Target, an MPN domain-containing protein from Deinococcus: MILRIPEVLWKELWSHAFRDAPRECVGLLAGNGNLVQAVYPLINVAHDPTRQYFADPQRLVRAMKVMQSEGMELLGIYHSHPNGPSVPSMTDVRNAEYDVPYLILNLRDAEVGAYLLPSKEQVDVQVA

Starting nanobody: EVQLVESGGGLVQTGGSLRLSCTASGSISSFMRLGWYRQVPGTQYELVAGIYSEGYIVYEDSVKGRFTISRDNAKNTLYLQMNSLKPEDTGMYYCAGLRYSGTEKSWGQGTQVTVSS

Modelled complex:
């Protein structure tokens, strides 16, 4: 499985992660097929936001409605690990609710991983 | 294809200084993030310092306050200023970069730094 992200949107993911550090950022990837067409940054309202993420439910619902009205579907969910590896934590696996790739941006080492959860099957990410 | 070439390594006494350079064959501005890694033979690569094009900088804890990463886009060069060197800083130092157009880092060939007692 390959998820394709335009370079301009790729930059938006990393910019969001920088802006929120040392807190984990979270957001949605939307588009059609395997091509991302929009990024929806969300707000992390987790109890311990430097080690966990939990998207603000009101912003999540709002983003999903906009996505649908624009003829797009959810293609992925991203979050950052400011100082952690680009692999899912036990908490990430436990809390995964969507059957789409989860992208993890490691800010320390400039690495990205994408996974289907809970299986941890890797997904290829291509910058287009 | 962009290649990275390191220079400036050498032998130095404890407490000394070195400045490493990394020159790109293409434009350094094509890199979203550039960094320095080091390796003692038989060990894993260790991040020393990283600099994102937007200005976000990361240092490994043991080098904070002693090492400074910088980039000069006009000279197409990444630098690592290493001060107050210690024997444990000995290793092969690599320049690595993540381009805006990709998800995998490009790596240089390395330059040796040896810090004597």
């Amino acid at each position: 499985m390959i998820l394709r992200i335009p370079e301009v949107l790729w930059k938006e993911l990393w910019s969001h992660a920088f802006r929120d550090a040392p807190r984990e950022c979270v957001g949605l990837l939307a588009g059609n097929g395997n091509l991302v067409q929009a990024v929806y940054p969300l707000i992390n309202v987790a109890h311990d936001p430097t080690r966990q993420y939990f998207a603000d439910p009101q912003r999540l619902v709002r983003a999903m409605k906009v996505m649908q009205s624009e003829g797009m579907e959810l293609l992925g969910i991203y979050h950052s690990h400011p100082n952690g590896p680009s692999v899912p934590s036990m908490t990430d696996v436990r809390n995964a609710e969507y059957d789409v790739p989860y992208l993890i941006l490691n800010l320390r080492d400039a690495e990205v991983g994408a996974y289907l959860l809970p299986s941890k099957e890797q997904v290829d990410v291509q910058v287009a | 294809e962009v290649q990275l070439v390191e220079s400036g390594g050498g032998l130095v006494q404890t407490g000394g200084s070195l400045r490493l350079s990394c020159t790109a064959s293409g434009s350094i501005s094509s890199f979203m993030r550039l960094g320095w890694y080091r390796q003692v033979p038989g060990t894993q690569y260790e991040l020393v310092a990283g600099i994102y094009s937007e200005g976000y900088i990361v240092y490994e804890d043991s080098v904070k306050g002693r090492f400074t990463i910088s980039r000069d886009n006009a000279k197409n060069t990444l630098y690592l200023q290493m001060n107050s060197l210690k024997p444990e800083d000995t290793g092969m130092y690599y320049c690595a970069g993540l381009r805006y157009s990709g998800t995998e880092k490009s790596w240089g060939q390395g330059t040796q730094v040896t810090v004597s007692s």

Residues are numbered sequentially along each chain, not by an antibody scheme. The target site combined a helical face (Glu7, Trp10, Lys11, Trp14, Phe18), the Leu107–Asp109 loop and nearby strand residues, including Ala110, Glu111 and Val125. The nanobody's CDR2 covered Phe18, CDR3 reached Trp10, and CDR1 and the framework met the loop. All structures and outcomes came from prediction, and none from an assay.

## Variant 1

With threonine in place of Val58 and isoleucine in place of Thr103, the nanobody was predicted to bind far more weakly. Val58 had rested against target Arg108, and Thr103 against target Trp10, Val112 and Val125. No reliable binding geometry emerged, leaving the cause unclear. The starting design remained the current lead.

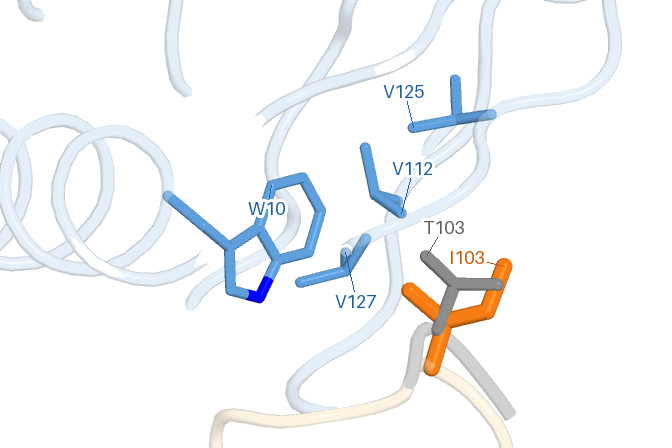
Isoleucine in place of Thr103 near target Trp10, Val112 and Val125, with the old side chain gray, the new one orange and target residues blue. In every panel, a dashed line is a polar contact in that particular model; only those that persist from model to model count as bonds in the text.

## Variant 2

Phenylalanine in place of Tyr56 and lysine in place of Val58 were strongly disfavored by the calculation. Tyr56 had covered target Phe18 and Ala21. The new complex was too uncertain to interpret, though a lysine beside target Arg108 might suffer charge repulsion.

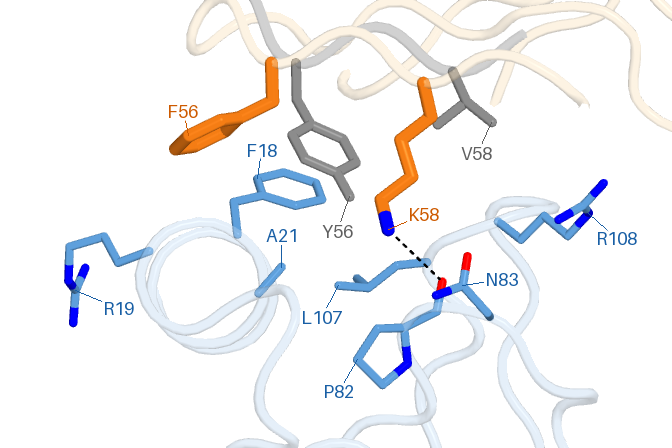
Phenylalanine at 56 and lysine at 58, with target Phe18, Ala21 and Arg108.

## Variant 3

Isoleucine in place of both Tyr52 and Val58, with proline in place of Tyr100, was predicted to destabilize the complex severely. Tyr52 had contacted target Trp14, Phe18 and Ala110 and hydrogen-bonded to the Leu107 backbone, while Tyr100 lay against target Glu7 and Lys11. Removing both rings may explain why no dependable pose was found.

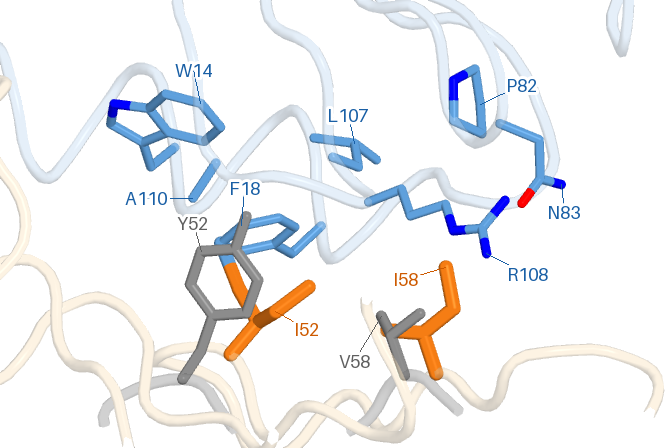
Isoleucines at 52 and 58, with target Trp14, Phe18, Leu107 and Arg108.

## Variant 4

Aspartate in place of Ser101 and serine in place of Gly102 were predicted to improve binding. Both CDR3 positions only grazed the target, near Val127, before and after, so contacts did not explain the gain. Replacing glycine may have stiffened the loop. Both substitutions entered the current lead.

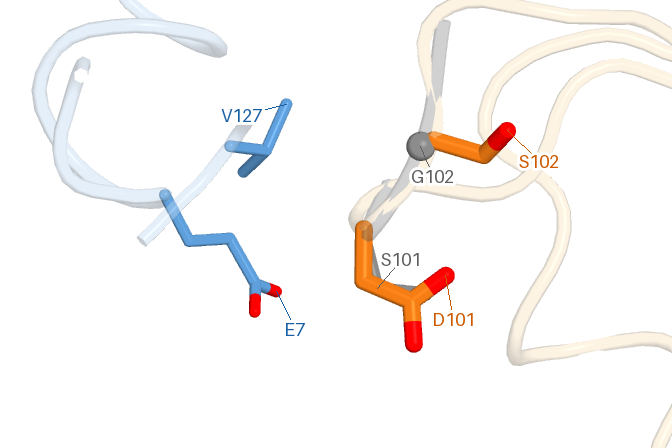
Aspartate at 101 and serine at 102, with target Glu7 and Val127.

## Variant 5

Phenylalanine in place of Tyr52, with aspartate in place of Tyr59, underperformed in silico. Lacking the hydroxyl, residue 52 lost its hydrogen bond to the target Leu107 backbone, along with its contact with target Phe18. Asp59 gained a main-chain hydrogen bond to target Arg108, and binder Leu98 reached target Trp14, apparently without compensating.

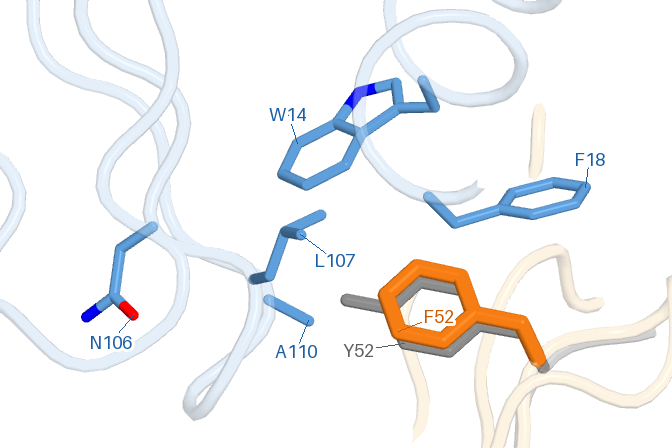
Phenylalanine at 52, with target Trp14, Phe18 and Leu107.

## Variant 6

Leucine in place of Phe31, tyrosine in place of Arg33 and threonine in place of Val58 were together predicted to stabilize the complex. Residue 31 made no persistent contact in either form. Tyr33 still lay against target Asp109 and Ala110 but lacked the arginine's hydrogen bond to the target Arg108 backbone. Thr58, similar to valine in size but polar, now bonded to that backbone.

Binder Tyr37 and Leu47 also settled against target Asp109, and Tyr52 gained a bond to the target Ala110 backbone, while Leu98 and Thr103 lost some contact. A closer fit around the loop plausibly helped, though no single substitution could be credited. All three were carried into the current lead.

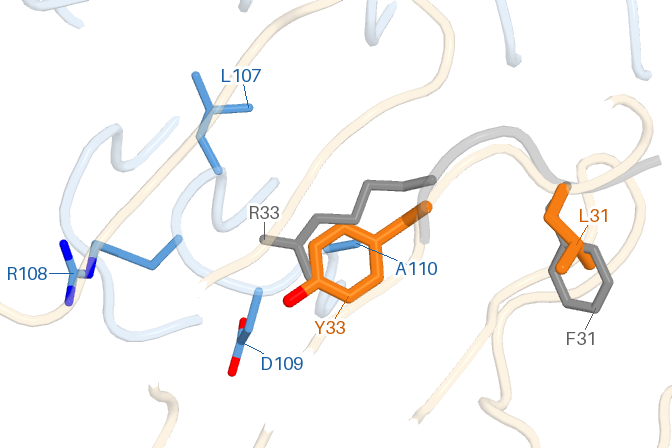
Leucine at 31 and tyrosine at 33, with target Leu107 through Ala110.

## Variant 7

Isoleucine in place of Met32 and valine in place of Thr58 were predicted to impair binding. Residue 32 still touched target Trp14. Valine kept contact with target Arg108 but could not bond to its backbone, suggesting that the threonine hydroxyl mattered.

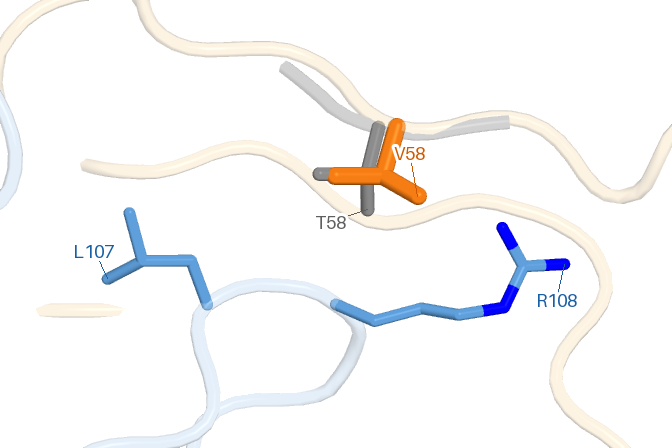
Valine at 58, with target Leu107 and Arg108.

## Variant 8

The calculation disfavored glutamine in place of Glu54, valine in place of Leu98 and serine in place of Thr103. Gln54 stayed on target Phe18, Val98 remained peripheral, and Ser103 kept target Trp10 while adding a hydrogen bond to the Val125 backbone. Binder Tyr37, however, lost contact with target Asp109. The added bond thus did not guarantee a gain.

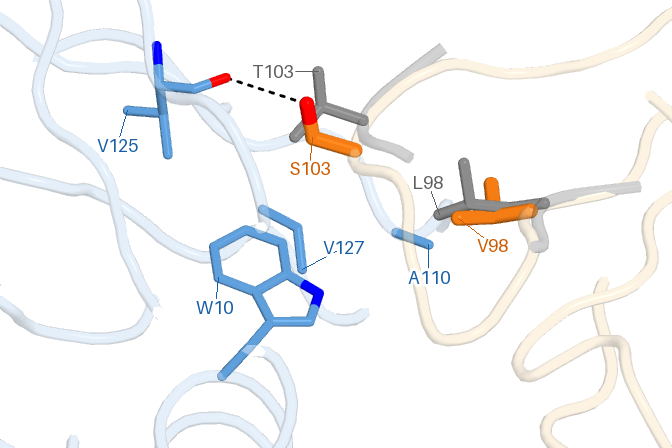
Valine at 98 and serine at 103, with target Trp10, Ala110 and Val125.

## Variant 9

Arginine in place of Tyr52, phenylalanine in place of Tyr56 and alanine in place of Ser102 were predicted to weaken binding greatly. The model could not place this variant with confidence. Tyr52 had sat among target Trp14, Phe18, Leu107 and Ala110, a nonpolar setting probably ill-suited to a charge.

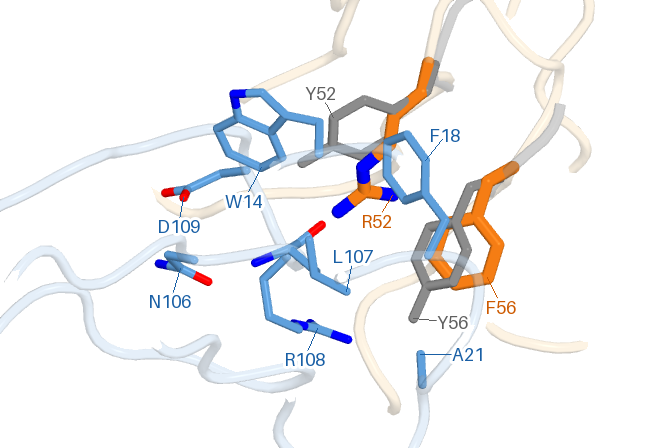
Arginine at 52 and phenylalanine at 56, laid onto the earlier pose near target Trp14, Phe18 and Leu107.

## Variant 10

Tryptophan in place of Tyr52 and arginine in place of Tyr100 underperformed in silico. Trp52 kept tyrosine's nonpolar contacts and the bond to target Leu107, but not that to Ala110. Binder Tyr56 and Thr58 also lost packing, perhaps displaced by the larger ring. Arg100 brought a like charge near target Lys11, where tyrosine had rested.

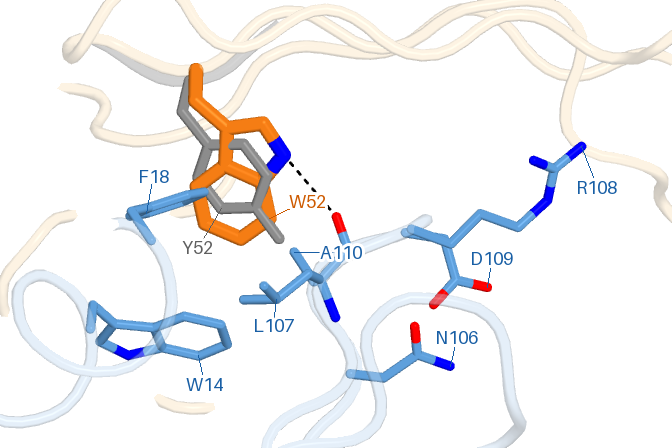
Tryptophan at 52, with target Trp14, Phe18, Leu107 and Ala110.

## Variant 11

With serine in place of Asp101 and arginine in place of Ser102, the nanobody was predicted to bind more weakly. Both positions remained marginal, and binder Thr103 and Lys105 even gained contacts, so the interface offered no clear explanation. The loop's shift toward positive charge may have contributed.

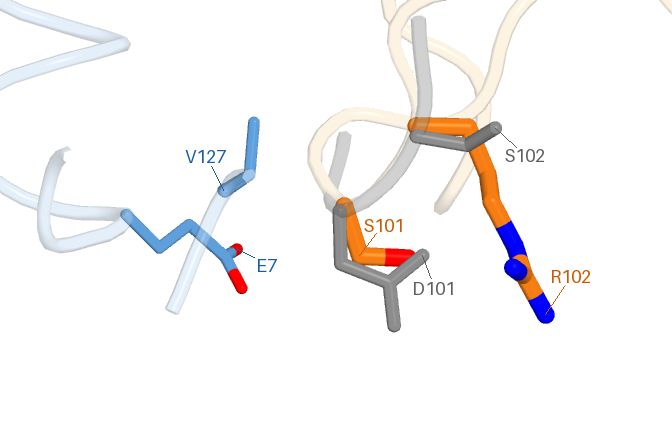
Serine at 101 and arginine at 102, with target Glu7 and Val127.

## Variant 12

Leucine in place of Glu54 and glycine in place of Tyr56 were predicted to impair binding sharply. Residue 54 moved from target Phe18 to Trp14 and Ser15. Glycine only brushed Phe18, where tyrosine had covered target Phe18, Ala21 and Leu107, and binder Thr58 lost its hydrogen bond. Uncovering this nonpolar patch was probably costly.

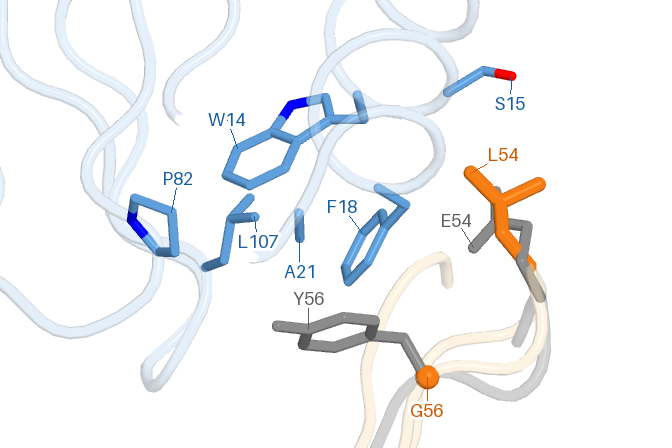
Leucine at 54 and glycine at 56, with target Trp14, Ser15, Phe18 and Ala21.

## Variant 13

Tryptophan in place of Tyr33, with arginine in place of both Tyr52 and Tyr56, underperformed badly in silico. No trustworthy complex was obtained. The arginines replaced the rings covering target Phe18, and tryptophan may have crowded target Asp109 and Ala110.

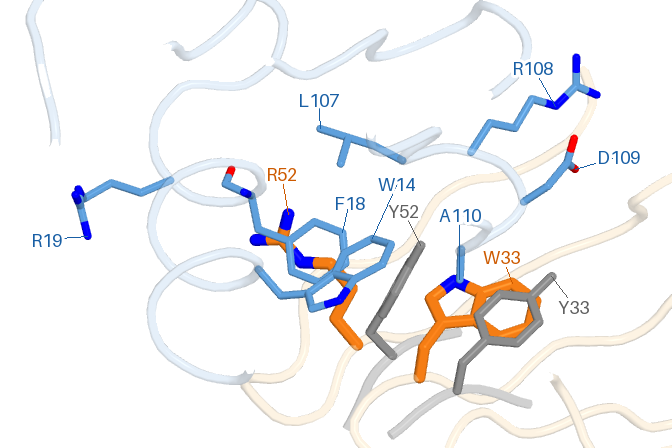
Tryptophan at 33 and arginine at 52, with target Trp14, Phe18, Asp109 and Ala110.

## Variant 14

Phenylalanine in place of Tyr52, tyrosine in place of Leu98 and serine in place of Thr103 were heavily disfavored by the calculation. The binding mode was unresolved. Phenylalanine could not supply tyrosine's hydroxyl to the target backbone, and added bulk at 98, near target Ala110, may have compounded the loss.

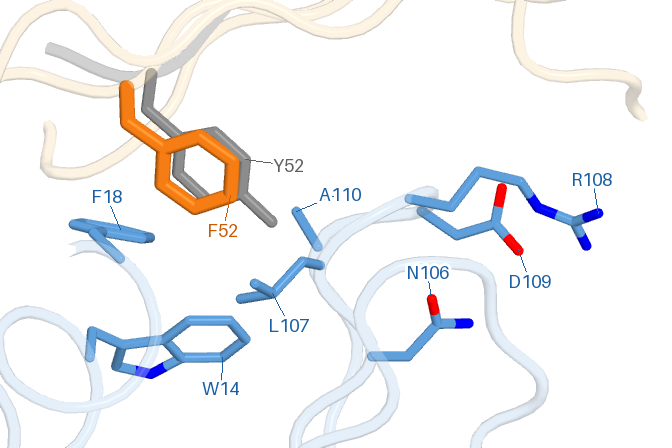
Phenylalanine at 52, with target Trp14, Phe18, Leu107 and Ala110.

## Variant 15

Histidine in place of Tyr52, phenylalanine in place of Tyr56 and valine in place of Leu98 were predicted to destabilize the complex. Phe56 preserved tyrosine's contacts and Val98 stayed peripheral. The smaller His52 retained only target Phe18 and made neither backbone bond, making it the likeliest cause. Binder Tyr37 and Thr58 also loosened from the target loop.

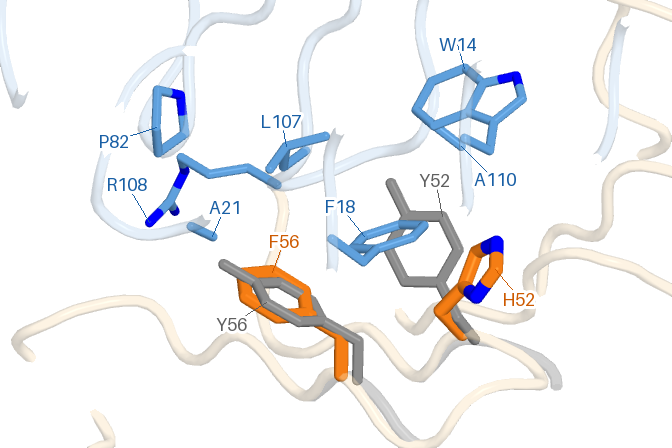
Histidine at 52 and phenylalanine at 56, with target Trp14, Phe18, Ala21 and Leu107.

## Variant 16

Arginine in place of Tyr33, lysine in place of Tyr52 and serine in place of Tyr56 gave much weaker predicted binding. No credible arrangement was found, perhaps because the rings spanning target Phe18, Leu107 and Ala110 had all become charged or small polar groups.

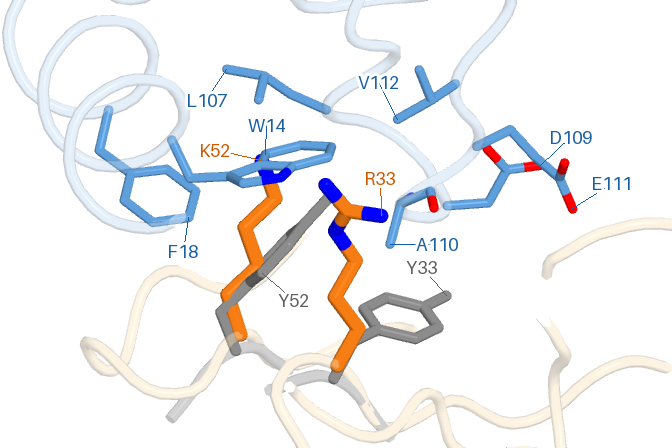
Arginine at 33 and lysine at 52, laid onto the earlier pose near target Trp14, Phe18 and Asp109.

## Variant 17

The calculation strongly disfavored asparagine in place of Tyr33, tyrosine in place of Thr58 and glutamine in place of Leu98. The new contacts could not be established. Asparagine offered less surface to target Asp109 and Ala110, and tyrosine may have been too long to reproduce threonine's bond to target Arg108.

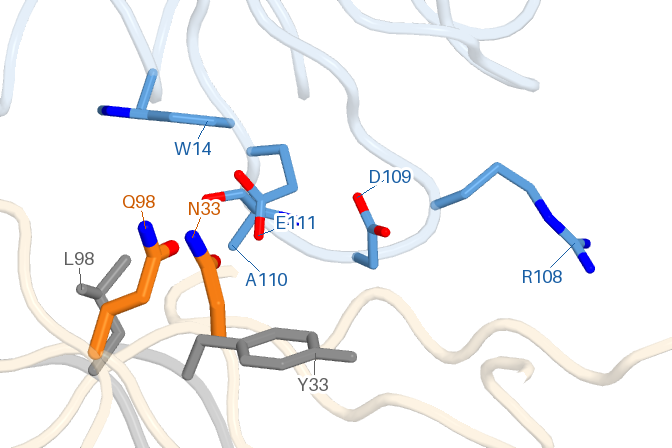
Asparagine at 33 and glutamine at 98, laid onto the earlier pose near target Arg108, Asp109 and Ala110.

## The final design and the target's preferences

Variant 6 was best overall, combining Leu31, Tyr33, Thr58, Asp101 and Ser102. Its interface was modelled with confidence, and it far outperformed the starting nanobody in silico.

Final sequence: EVQLVESGGGLVQTGGSLRLSCTASGSISSLMYLGWYRQVPGTQYELVAGIYSEGYITYEDSVKGRFTISRDNAKNTLYLQMNSLKPEDTGMYYCAGLRYDSTEKSWGQGTQVTVSS

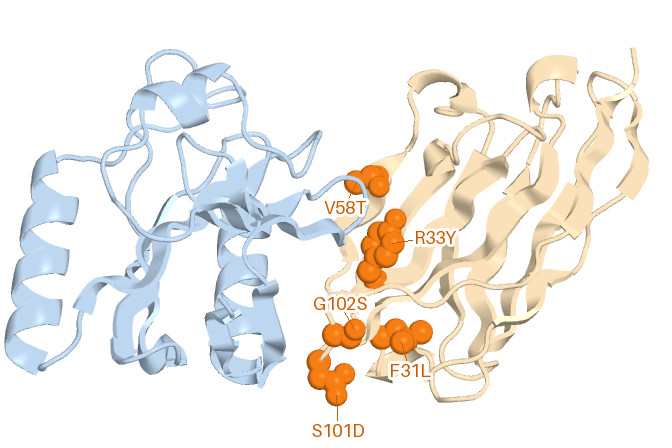
The final complex, with the target pale blue, the binder pale orange and side chains that differ from the start as orange spheres.

The predictions favored aromatic cover for the target's nonpolar patch, combined with hydrogen bonds to its loop backbone. Binder Tyr52 did both, contacting target Trp14 and Phe18 while bonding to Leu107 and Ala110. Every variant replacing it fared worse, although each carried other substitutions. Binder Tyr56 extended the cover, and Met32 met target Trp14.

Along the target loop, the preferred binder combination was tyrosine at 33 and a small hydroxyl-bearing threonine at 58, supported by Tyr37 and Leu47. Salt bridges joined binder Glu60 to target Arg108 and binder Lys105 to target Glu111, though neither was varied. In CDR3, the calculation favored keeping Tyr100 against target Glu7 and Lys11, Thr103 against target Trp10, and the Asp101–Ser102 pair at the rim.

As far as these combined substitutions allowed inference, the predictions argued against charged or smaller residues at 52, losing the ring at 56, long side chains at 58, and positive charge facing target Lys11 or Arg108.